# Nanobody mutations at the surface of a bS18 acetyltransferase

A phenylalanine, set on a strand among glutamates and arginines, is the most distinctive residue of the site examined here on the [ribosomal protein bS18]-alanine N-acetyltransferase of *Suttonella indologenes*. All structures and effects below were computed, and none was checked by experiment.

Target sequence: MQVQALAVEAQVYSPQAADALAAIWEDGILLAFACWRSVLDEAELLAIAVAPICRGKGLGKRLLSQLIALWQAQALKIIFLEVREHNLIAQSVYKHCGFREIGRRHAYYPPLRNEIEREDAVLMQKEC

Starting nanobody (VHH): EVQLVESGGGLVQAGGSLRLSCVASGIPLSSPYMAWYRQPPGNERDWVATIRIGGTDYADSVKGRFTVSRDNAKNTLYLQMNSLEPEDTATYYCWDAKREIWGQGTLVTVSS

This is the structural model for those sequences.
Amino acid sequence: MQVQALAVEAQVYSPQAADALAAIWEDGILLAFACWRSVLDEAELLAIAVAPICRGKGLGKRLLSQLIALWQAQALKIIFLEVREHNLIAQSVYKHCGFREIGRRHAYYPPLRNEIEREDAVLMQKEC
Amino acid sequence: EVQLVESGGGLVQAGGSLRLSCVASGIPLSSPYMAWYRQPPGNERDWVATIRIGGTDYADSVKGRFTVSRDNAKNTLYLQMNSLEPEDTATYYCWDAKREIWGQGTLVTVSS
């Protein structure tokens, strides 16, 4: 419930029952979550979000770093993700964690709140 | 060497259907993340549909009419195209994200 609410607020994919999920909680309050799926030795990060009151403090990068360590321990070989082309902060975090751009999908994302135009998706991957 | 080979294109009347196939050659199964793109005559290649671990996604212009699927045992990606319109006329390409390779393309012509 808090996870679904944060996903809607952050305008990211909402986790489904089959997804793997990691979350950071403090005193019953959701601070951040990530969800992914894996098949064989590959995985896709489907969403990662940080509660508004915790943004700008590096929590998303720390969660992602912990997940990468987990995925490496599980012997995953490649991780995919998609991100809005204008989300340069997230892209920088992903690049710092070893992801690189490998493709784009034109006009994939609907406009953000108060915007008119659709936005490309940037596909990134990391080899473990 | 890994290659992607598309087939199933051709001439079809508006309202008709076609099923495209993309066969991956080589021993390893293709990446879970694959896509279809199309290049209309005189235009740039544009995204059509994606199949990935998280599910399937479609461009708004084809949603409800096209279905992407795969048969991993046959190393084949499919694009079922229904209710075809003249604006669907294009060369259709498959793409493998892991290997960053494209197929040669298959031409679909939809006549009115």

Numbering runs sequentially along each chain and follows no antibody scheme. Each variant was built on the current lead, initially the starting nanobody, and compared with it.

## CDR2 and the neighbouring CDR1

G54A, in CDR2, raised predicted affinity. The starting nanobody could not be placed reliably on the target, whereas Ala54 formed a backbone hydrogen bond to the target's Glu44. Alanine is less flexible than glycine and may have steadied the loop. This variant became the current lead.

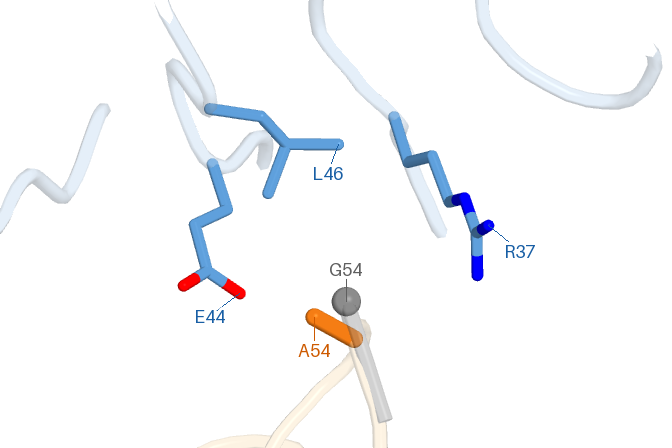
G54A near the target's Arg37, Glu44 and Leu46, with the old side chain gray, the new one orange and target residues blue, as in all close-ups. Only one of the repeated predictions is pictured each time, with dashes for its possible hydrogen bonds; some don't hold up in repeat predictions, and the text doesn't count them.

With R52M and I53L, both in CDR2, predicted affinity fell sharply. Arg52 had formed salt bridges with the target's Glu44 and Glu82 and a hydrogen bond to its Tyr108, while Ile53 had rested against target residues Arg37, Ser38, Val39 and Ala43. The variant had no dependable pose. Methionine cannot pair with carboxylates, a plausible cost, although leucine's different branching may also have mattered.

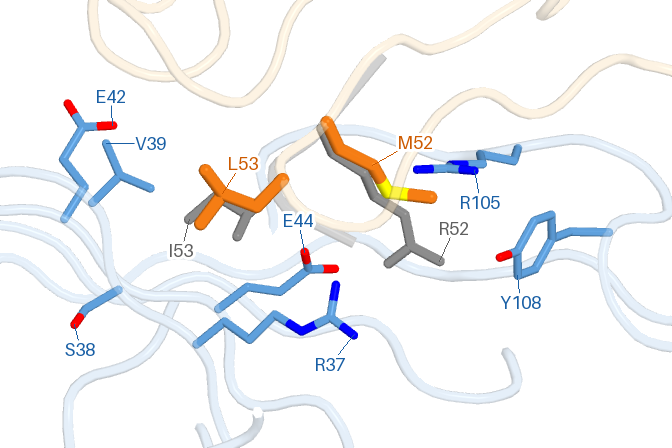
R52M and I53L with the target's Arg37, Val39, Glu44 and Tyr108.

P32I in CDR1, combined with I53R, made the nanobody far less likely to bind, by the model. Pro32 had lain against the target's Glu42, and the new binding mode was uncertain. A long, positive side chain at 53 may have fitted poorly beside the target's Arg37, but neither mutation was tested alone.

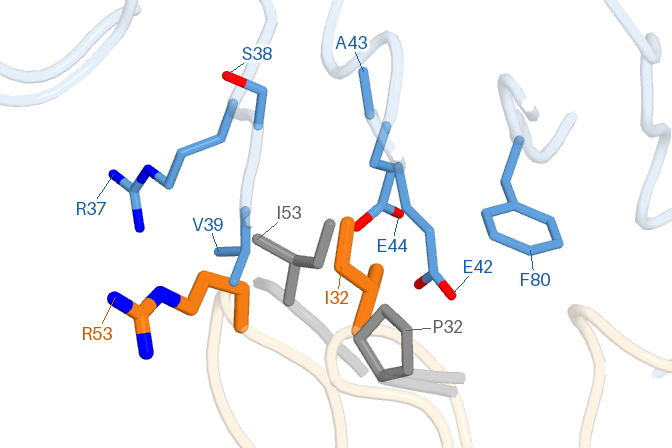
P32I and I53R with the target's Arg37, Val39 and Glu42.

Y33W in CDR1 and D57Q in CDR2 together lowered predicted affinity and left the pose unresolved. Tyr33 had touched the target's Phe80 and Leu123 and hydrogen-bonded to its Glu82, while Asp57 had paired with the target's Arg105 and hydrogen-bonded to its Tyr108. Tryptophan is bulkier than tyrosine and lacks the hydroxyl, which may have contributed.

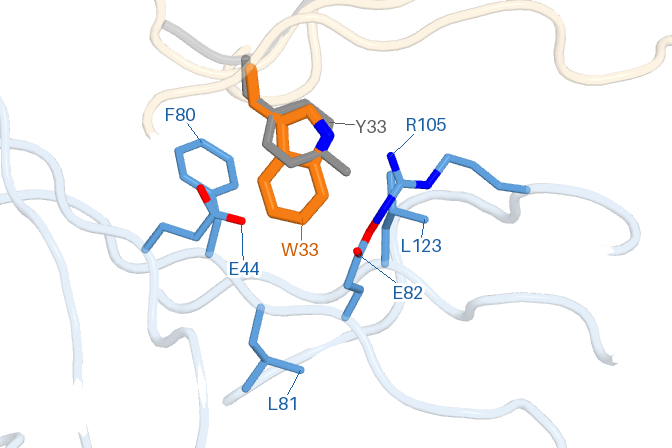
Y33W with the target's Phe80, Glu82 and Leu123.

Predicted affinity also fell with I53V and D57G, and no reliable complex emerged. Valine offered less surface to the target strand around Val39, and glycine removed the side chain facing the target's Arg105 while probably loosening CDR2. Their effects could not be separated.

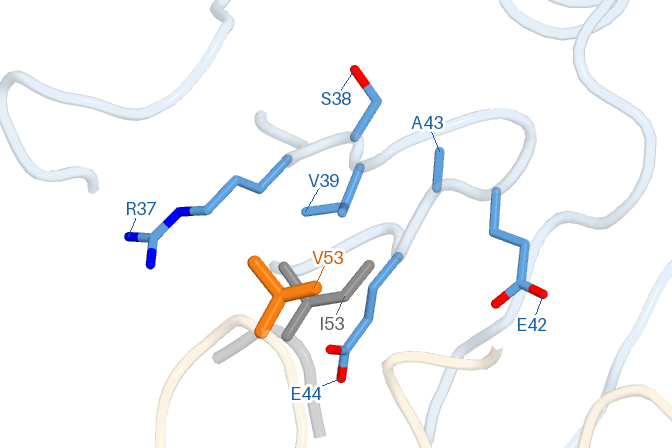
I53V with the target's Arg37, Ser38, Val39 and Ala43.

T50D and A54R, both in CDR2, left predicted affinity about level. Asp50 turned a marginal contact with the target's Arg105 into a salt bridge but lay near the like-charged Glu82. Arg54 leaned on the target's Glu44 and Leu46 without the earlier backbone hydrogen bond. Gains and losses may have cancelled, and the current lead was kept.

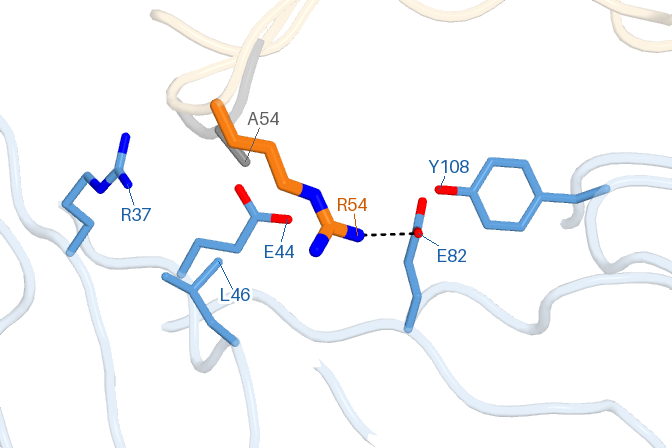
A54R with the target's Arg37, Glu44 and Leu46.

I53T alone made binding less likely, by the model, and the nanobody could no longer be positioned with confidence. Threonine is branched like isoleucine but smaller and polar, so it probably covered the target's Arg37–Val39 stretch and Ala43 less well.

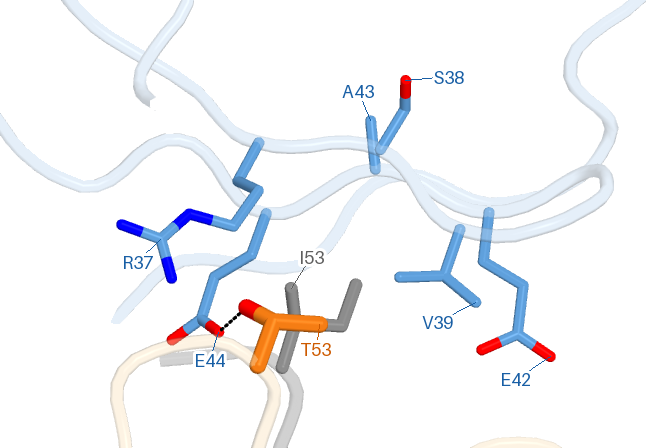
I53T with the target's Arg37, Ser38, Val39 and Ala43.

When I53T was joined by A54V, predicted affinity was essentially that of the current lead. Thr53 touched the target's Arg37 and hydrogen-bonded to its Glu44, while Val54 traded the backbone bond for contact with the target's Arg37 and Leu46. The nanobody's Ser31 also gained a hydrogen bond to the target's Glu42. Valine thus offset the cost of threonine, perhaps by restoring nonpolar surface, but neither mutation was carried forward.

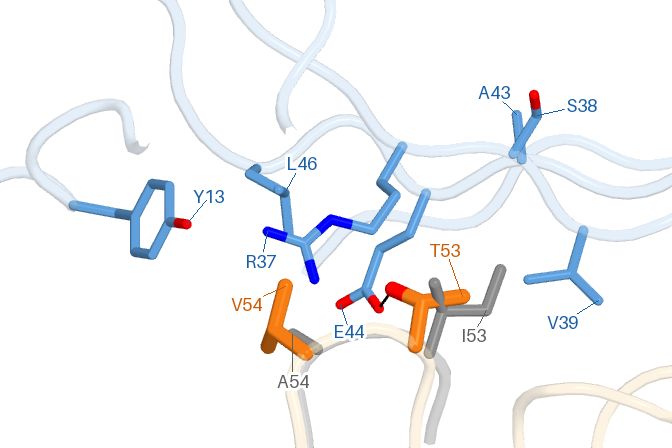
I53T and A54V with the target's Arg37, Glu44 and Leu46.

Y33W with I53D produced a large fall in predicted affinity, and no trustworthy pose. Aspartate put a negative charge where isoleucine had met the target's Val39 and Ala43, close to its Glu44. That was plausibly unfavourable, though tryptophan may have shared the blame.

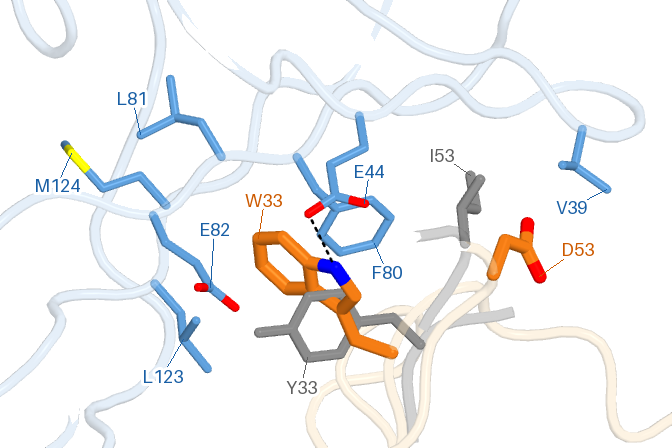
Y33W and I53D with the target's Val39, Glu44, Phe80 and Glu82.

## Charged contacts across the three loops

The variant carrying R52M and the CDR3 mutation E100Y was much less likely to bind, by the model, and its placement was uncertain. The nanobody's Glu100 had formed a salt bridge with the target's Arg100, touched its Ile102 and hydrogen-bonded to its Gln125. Both mutations neutralised a paired charge, and either could have caused the decline.

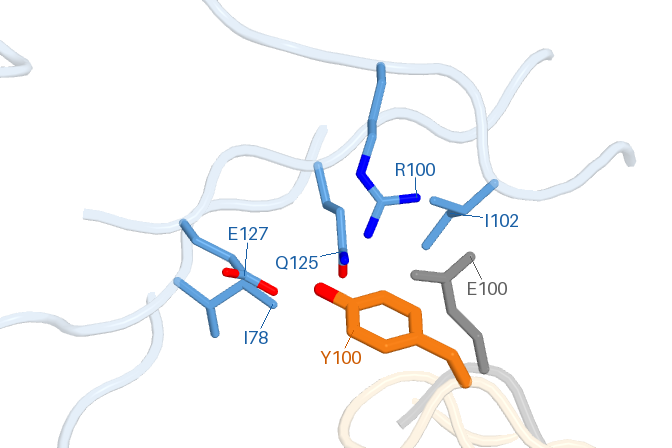
E100Y, laid onto the earlier design's pose, with the target's Arg100, Ile102 and Gln125.

Y33R together with D57T cut predicted affinity steeply. The pair removed the ring beside the target's Phe80 and the acid facing its Arg105. With no credible complex to inspect, the contacts did not explain the size of the fall.

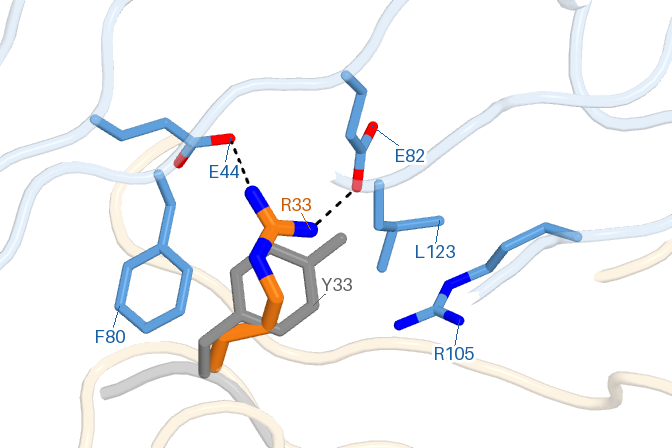
Y33R with the target's Phe80, Glu82 and Arg105.

Predicted affinity rose with R52K and the CDR3 mutation K98R. Lys52 kept the salt bridge to the target's Glu82 but lost arginine's bridge to Glu44 and hydrogen bond to Tyr108. Lys98 had paired with the target's Glu42, whereas Arg98 bridged both Asp41 and Glu42 and lay against Ile78. Arginine's broad charged group plausibly suited these adjacent acids, though its effect was not isolated. Both mutations entered the current lead.

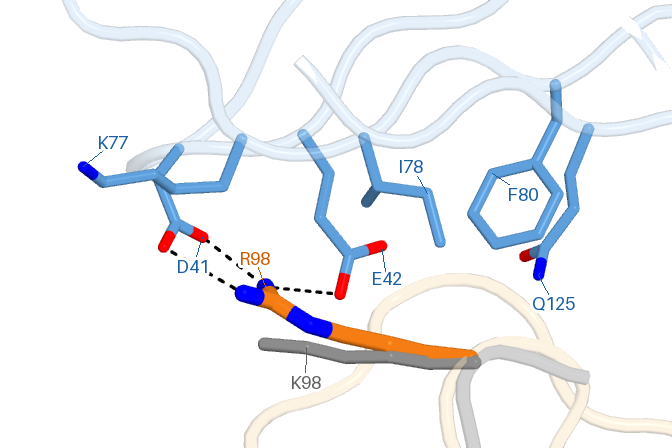
K98R with the target's Asp41, Glu42 and Ile78.

## The surface from target Glu42 to Arg105

P32S with D57R made the nanobody more likely to bind, by the model. Where proline had only touched the target's Glu42, Ser32 hydrogen-bonded to it through both backbone and side chain, as proline cannot. Arg57 stayed against the target's Tyr108 but gave up the salt bridge to Arg105, which was therefore dispensable here. The nanobody's Lys52 also gained a bridge to the target's Glu44. The bonds to Glu42 offered a likely explanation, and both mutations were retained.

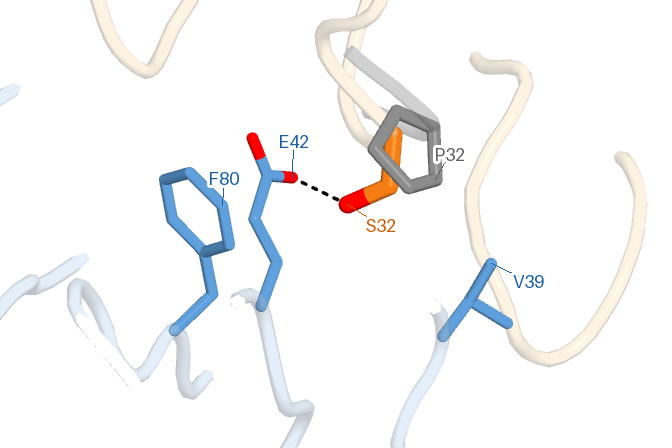
P32S with the target's Val39, Glu42 and Phe80.

Y33R, now alone, barely changed predicted affinity. Arg33 preserved tyrosine's contact with the target's Phe80 and Leu123 and formed salt bridges with its Glu44 and Glu82. However, it sat near the target's positive Arg105, to which tyrosine had hydrogen-bonded, and the nanobody's Lys52 lost its bridge to Glu44. The exchange appeared even, and Tyr33 stayed.

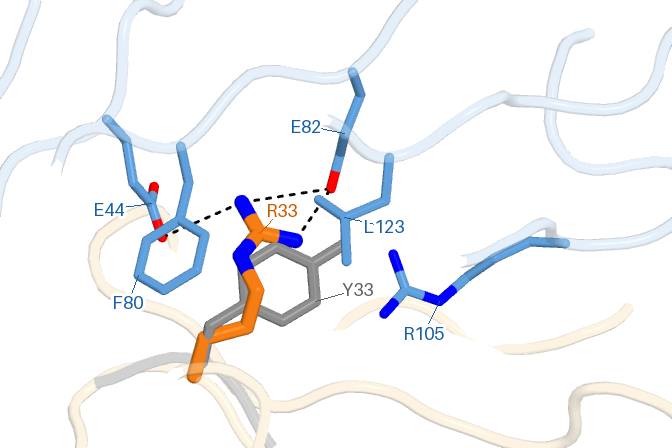
Y33R with the target's Glu44, Phe80, Glu82 and Arg105.

A54S and R57S brought a rise in predicted affinity. Ser54 kept the backbone bond to the target's Glu44 and added one through its hydroxyl. Ser57 exchanged contact with the target's Tyr108 for a hydrogen bond to its Arg105, and the nanobody's Ser31 gained one to the target's Glu42. Either serine could have helped, and this variant became the current lead.

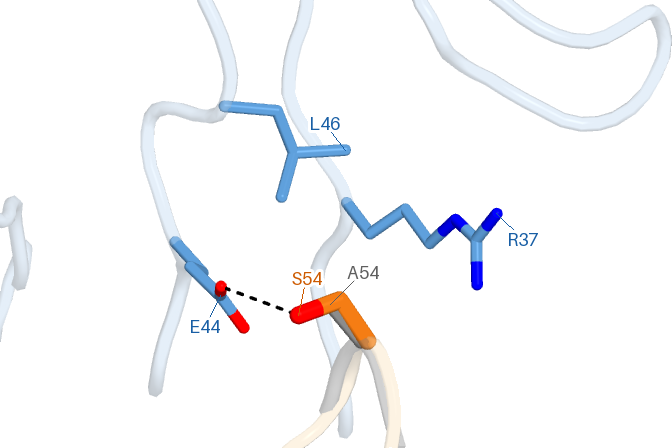
A54S with the target's Arg37, Glu44 and Leu46.

With S31L in CDR1 and I53P, predicted affinity dropped markedly. Leu31 touched the target's Leu40 but lost serine's hydrogen bond to Glu42. Pro53 retained contact only with the target's Val39, and the backbone bonds from positions 53 and 54 to its Glu44 both disappeared. Proline lacks an amide hydrogen and may also have distorted the loop, although its share of the loss was unknown.

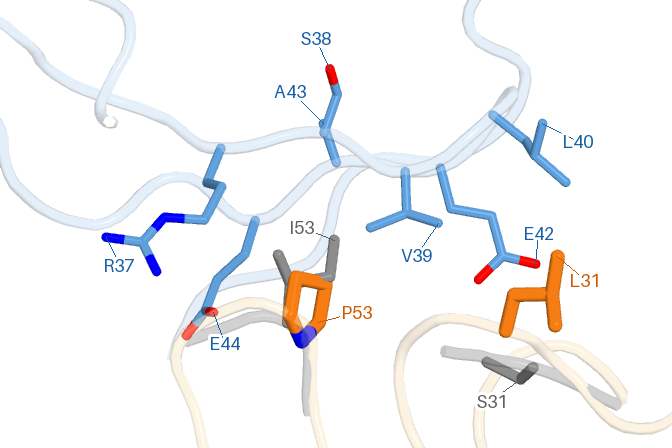
S31L and I53P with the target's Val39, Leu40, Glu42 and Glu44.

## The whole interface

The best design was the variant that introduced Ser54 and Ser57. Relative to the start it carried P32S, R52K, G54S, D57S and K98R, and it had a confidently modelled interface and much higher predicted affinity.

Final nanobody: EVQLVESGGGLVQAGGSLRLSCVASGIPLSSSYMAWYRQPPGNERDWVATIKISGTSYADSVKGRFTVSRDNAKNTLYLQMNSLEPEDTATYYCWDARREIWGQGTLVTVSS

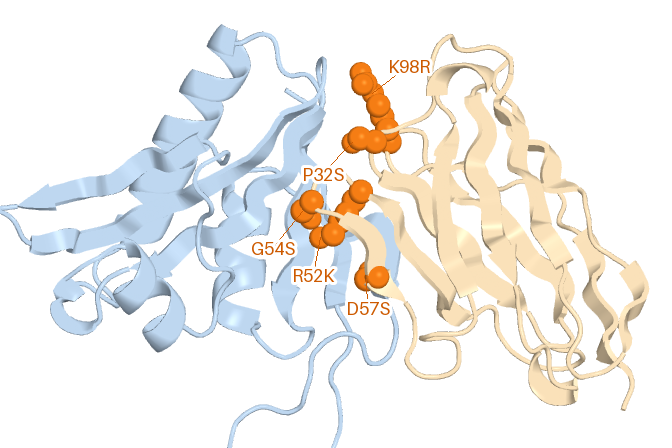
The final complex, with the target pale blue, the nanobody pale orange and the side chains that differ from the start as orange spheres.

The predictions favoured a binder that satisfied the target's acidic residues. Serines at 31 and 32 hydrogen-bonded to Glu42, and Arg98 paired with Asp41 and Glu42. A positive side chain at 52 bridged Glu44 and Glu82, while Ser54 and the backbone of 53 also engaged Glu44.

Nonpolar contact came from Ile53 along the target's Arg37–Val39 stretch, Tyr33 on its Phe80 and Leu123, and Trp95 on its Ile102 and Leu123. Arginine was tolerated at 33 in the later background, and position 57 did not need an acid. The nanobody's Glu100 and framework Asp60 paired with the target's Arg100 and Arg118, respectively.

The predictions argued against neutralising position 52, placing tryptophan at 33, or replacing Ile53, especially with a charged residue or proline. Threonine at 53 was tolerated only alongside Val54. Most of these cautions came from paired mutations and are correspondingly tentative.